Biochemist: What surface of BUB3.3, the Arabidopsis thaliana mitotic checkpoint protein, is this nanobody to cover?

The target sequence is MSGDRLEFENPIEDAVSRLRFSPQSNNLLVASWDSYLRLYDVESSSLSLELNSQAALLDCCFENESTSFTSGSDGFIRRYDLNAGTVDTIGRHDDISTSIVYSYEKGEVISTGFDEKIKFWDTRQRESLVFSTDAGGAVGCVTVSGNNLVVCVDASMHIYDLRNLDEAFQSYASQVEVPIRCITSVPYSRGYAVGSVDGRVAVDFPNTSCSSEIKYSFRCHPKSRNGRLDGVCINAIEFSPCGSGTFVTGDNEGYVISWNAKSRRRLNELPRYSNSIASLAFDHTGELLAIASSHTYQDAKEKEEAPQVFIHRL

The starting nanobody is QVQLQESGGGLVQPGGSLRLSCAASGFTFSSYSMSWVRQAPGEGREWVSSISWSGGSTYYADSVKGRFTIARDNVKNTLYLLMDSLKSDDTAVYYCAKHSYGLPWSRFDYWGQGTQVTVSS

Structural biologist: A patch made mostly of loops, with a few strand residues. All structures and binding effects here come from computation rather than measurement. Numbering is sequential along each chain, without an antibody scheme.

Biochemist: The opening round is L103->F in CDR3. What does the leucine touch, and what happens?

Structural biologist: Its contacts are unknown, since the starting nanobody has no reliable pose. The variant ranks far higher and becomes the current lead. F103 sits against target W33, A56, L58, S73 and I96, so this largely hydrophobic patch probably anchors the loop.

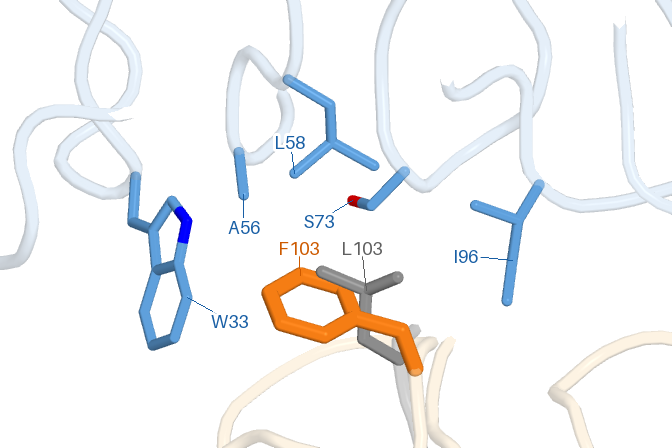
L103->F, with the old side chain gray, the new one orange, and target W33, A56, L58, S73 and I96 blue. Here and below, any dashes link polar atoms that lie close in one sampled model; the text counts only contacts that most of the models share.

Biochemist: What about F103->L with S33->A in CDR1 and Y110->V in CDR3?

Structural biologist: Of these, only F103 has steady contacts. Predicted affinity is far lower. Leucine keeps most of the patch but misses target A56, and binder W105 loses target I96 and Q298. Removing the ring may matter, though that substitution isn't isolated.

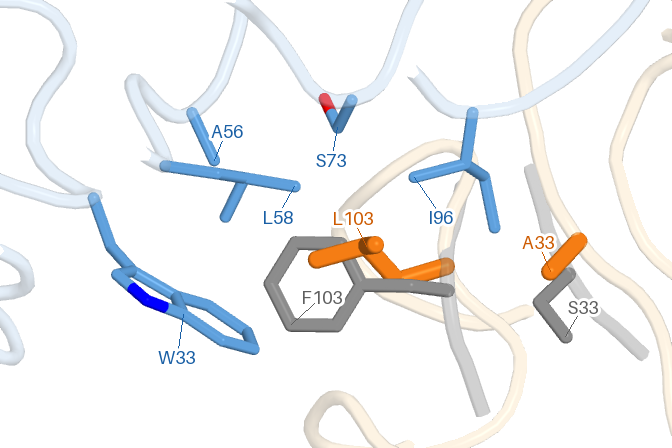
F103->L and S33->A, with target W33, A56, L58, S73 and I96.

Biochemist: And S33->A and F103->L with S106->R?

Structural biologist: Binder S106 only grazes target Q298. This combination ranks far lower, and there is no dependable pose to explain why.

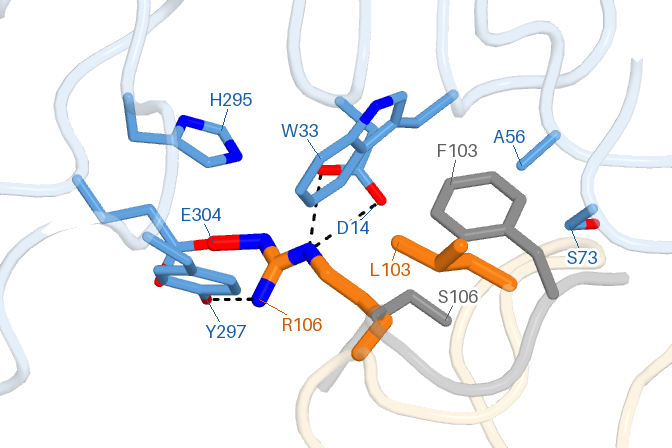
F103->L and S106->R, the old binder overlaid on the new pose, with target D14, W33, Y297 and E304.

Biochemist: Suppose H99->E accompanies S33->A and F103->L instead?

Structural biologist: H99, in CDR3, has no stable target partner. The set is predicted to weaken binding greatly, again leaving the pose uncertain. The recurring leucine is a plausible cause.

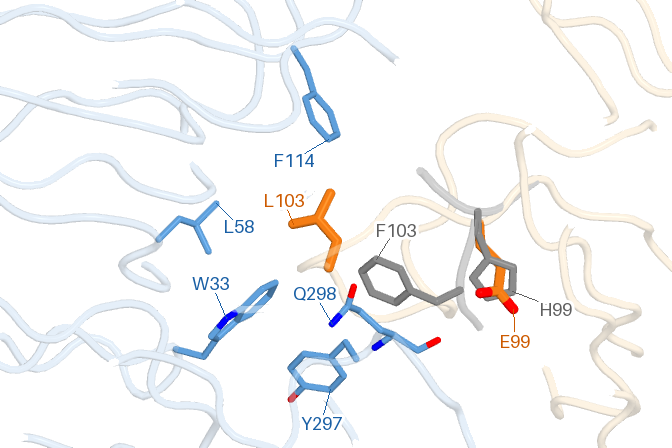
F103->L and H99->E, the old binder overlaid on the new pose, with target W33, L58, F114 and Y297.

Biochemist: How about S33->A, Y59->W, S100->K, F103->I and S106->A together?

Structural biologist: Y59 in CDR2 skims target F114, while binder S100 and S106 skim target Q298. The modelled interaction gets slightly stronger, and all five carry forward. W59 rests on target F114, K100 forms a salt bridge with target D14, and A106 meets target W33. I103 holds the patch except for target A56. No substitution earns sole credit, but position 103 evidently needs no ring in this setting.

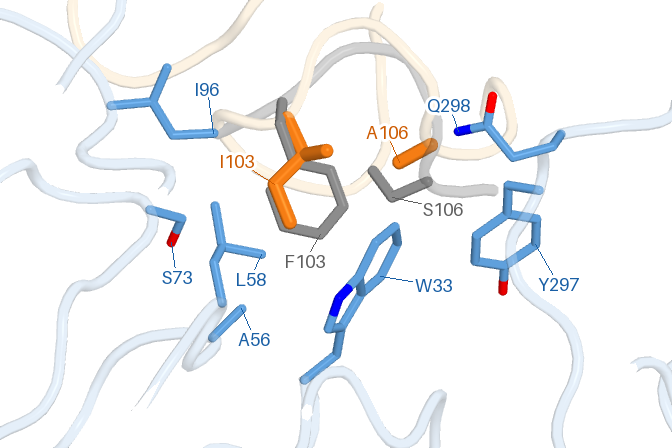
F103->I and S106->A, with target W33, L58, I96 and Q298.

Biochemist: What do S57->T, W59->F and I103->V do?

Structural biologist: Binder S57 hydrogen-bonds to the backbone of target F114, W59 lies against that residue, and I103 occupies the hydrophobic patch. Predicted affinity is about unchanged, so the current lead stays. T57 bonds to target D95 instead, F59 scarcely reaches target F114, and the shorter V103 loses target L58. Gains and losses may cancel.

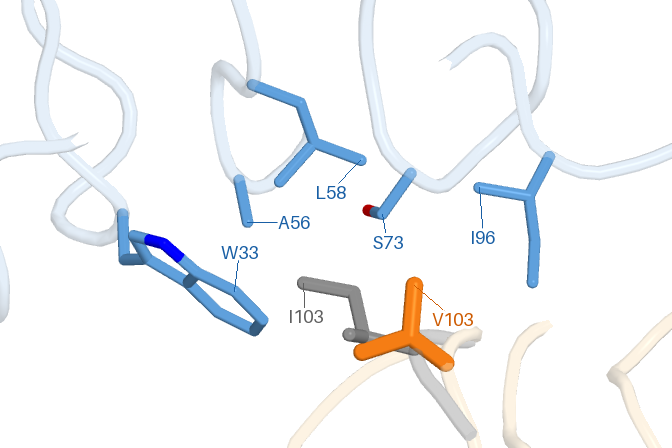
I103->V, with target W33, A56, L58, S73 and I96.

Biochemist: What happens with G56->H, G102->N and R107->V?

Structural biologist: Binder G56 brushes target D95, F114 and E116, and G102 brushes target S73 and I96. R107 lies against target Y297 and forms a salt bridge with E304. The design ranks lower. H56 reaches target D115 and N102 bonds to target S73, but valine cannot pair with an acid. Losing arginine's charge and reach may outweigh those additions.

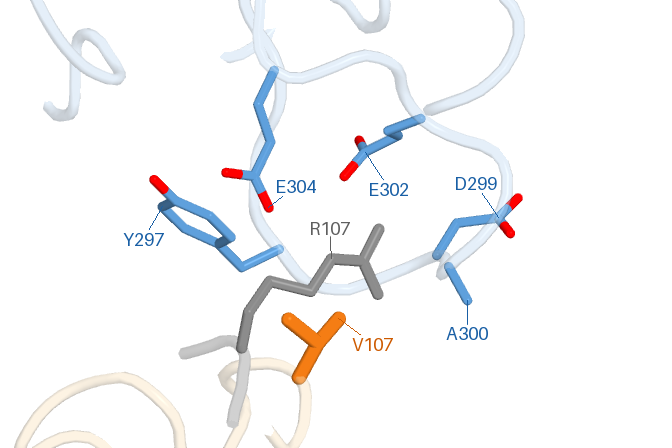
R107->V, with target Y297, A300 and E304.

Biochemist: And a round of S52->Y, W53->Y, W105->Y and R107->W?

Structural biologist: In CDR2, S52 bonds to target D95, while W53 contacts target S73, D74, D94 and D95. In CDR3, W105 covers target W33, I96 and F114, and R107 pairs with target E304. The modelled interaction gets much weaker, with no trustworthy pose. Disturbing both loops at once could be responsible.

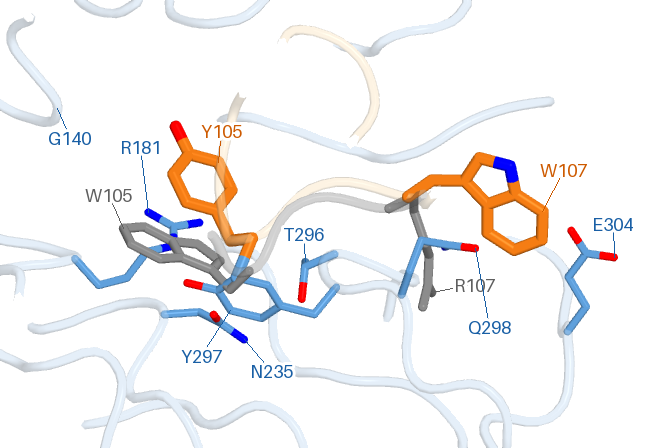
W105->Y and R107->W, the old binder overlaid on the new pose, with target T296, Y297, Q298 and E304.

Biochemist: What of S52->T, G56->K, S57->T and W59->F, all in CDR2?

Structural biologist: The old residues gather around target D95 and F114, the glycine only loosely. Predicted affinity is higher, making this the current lead. T52 keeps the bond to target D95 and adds packing there and on I96. T57 and F59 hold target F114, and K56 reaches target D115. Lysine plausibly suits this acidic neighborhood, although no salt bridge appears.

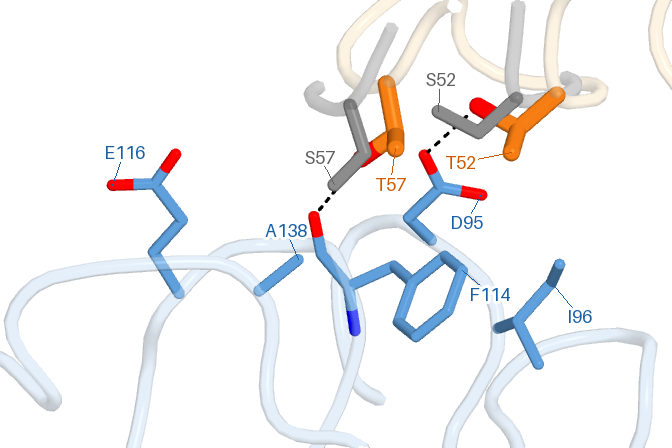
S52->T and S57->T, with target D95, I96, F114 and E116.

Biochemist: Then T52->S with S54->T?

Structural biologist: Binder T52 has that bond and packing, and S54 hydrogen-bonds to target D95 and the D94 backbone. The pair ranks far lower. Both new residues still bond to target D95, but position 52's packing and the bond to target D94 disappear. Threonine's extra methyl may fit poorly at 54, though the pair can't establish that.

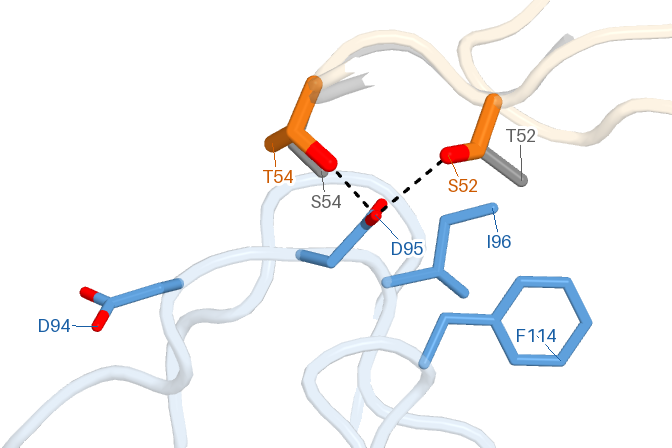
T52->S and S54->T, with target D94, D95, I96 and F114.

Biochemist: And T52->S with T58->K and R107->Q?

Structural biologist: Binder T58 has no steady contact, T52 sits on target D95 and I96, and R107 engages target Y297 and E304. These are predicted to strengthen binding, and all are kept. Q107 trades the salt bridge for a hydrogen bond to target Y297, S52 retains its bond, and K58 finds no partner. The contacts don't clearly explain the gain, but serine's acceptability at 52 casts suspicion on S54->T in the previous round.

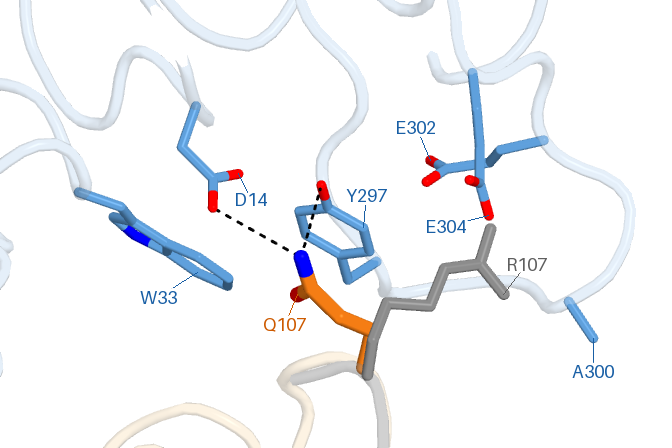
R107->Q, with target Y297, A300, E302 and E304.

Biochemist: What follows from F27->G, T57->V and Q107->R?

Structural biologist: F27 in CDR1 makes no lasting contact. Binder T57 touches target F114 and A138, and Q107 bonds to target Y297. The result ranks slightly higher and becomes the current lead. V57 keeps the packing without the bond to target F114's backbone, and G27 stays uninvolved. R107 regains its salt bridge with target E304 while binder K100 loses its own with target D14, perhaps limiting the gain.

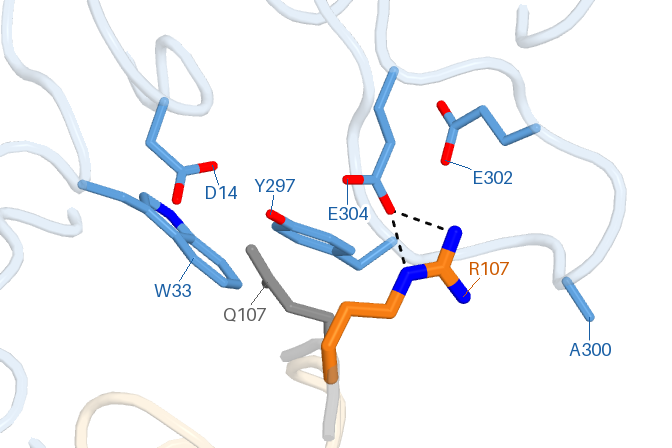
Q107->R, with target D14, Y297 and E304.

Biochemist: How do K56->M, W105->H and R107->H fare?

Structural biologist: Binder K56 lies along target F114, D115 and E116, W105 spans target W33, I96, F114 and Y297, and R107 has its salt bridge. The modelled interaction gets weaker. M56 keeps only target D115, H105 merely grazes target Y297, and H107 holds target E304 by a hydrogen bond. Losing tryptophan's broad surface probably contributes.

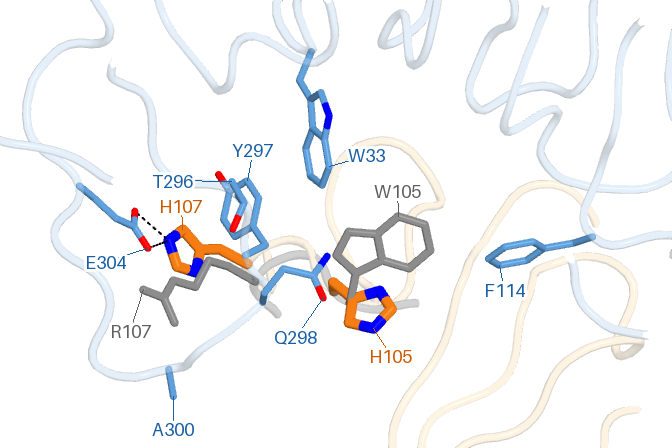
W105->H and R107->H, with target W33, F114, Y297 and E304.

Biochemist: And K56->Y with R107->Y?

Structural biologist: Both old residues meet target acids, the lysine D115 and E116, the arginine E304. Predicted affinity is lower. Y56 touches only target D115, while Y107 contacts target Y297 and hydrogen-bonds to E304. Removing two positive charges beside acids may be the cost, although neutral glutamine is tolerated at 107.

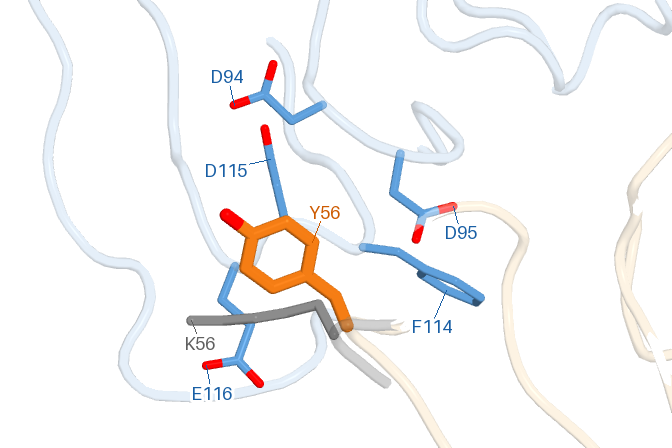
K56->Y, with target F114, D115 and E116.

Biochemist: Which design is best overall?

Structural biologist: The one from the round of F27->G, T57->V and Q107->R. It ranks far higher than the start and has a confidently predicted interface.

Its sequence is QVQLQESGGGLVQPGGSLRLSCAASGGTFSSYAMSWVRQAPGEGREWVSSISWSGKVKFYADSVKGRFTIARDNVKNTLYLLMDSLKSDDTAVYYCAKHKYGIPWARFDYWGQGTQVTVSS

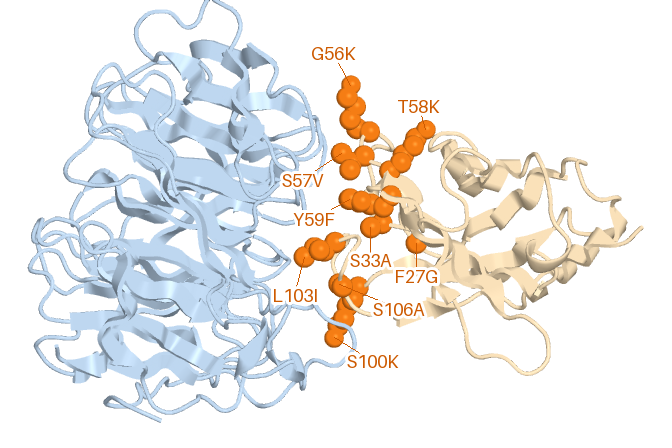
The whole final complex, with the target pale blue, the binder pale orange, and side chains that differ from the start as orange spheres.

Biochemist: So what does this target want from a binder?

Structural biologist: The predictions favor an interface shared by two loops. In CDR2, they favor small hydroxyl side chains around target D95, with serine or threonine at 52, serine at 54, and W53 between them. Binder K56 lies beside target D115 and E116, while V57 and an aromatic residue at 59 cover target F114.

In CDR3, they favor Y101 against target D14, and hydrophobic packing on target W33 from isoleucine or phenylalanine at 103, W105 and A106. Position 107 suits arginine or glutamine, long polar side chains that reach target Y297.

They disfavor combinations with leucine at 103, threonine at 54, a smaller ring at 105, or aromatic residues at 56 and 107. Because nearly all substitutions come in groups, these individual preferences remain inferences.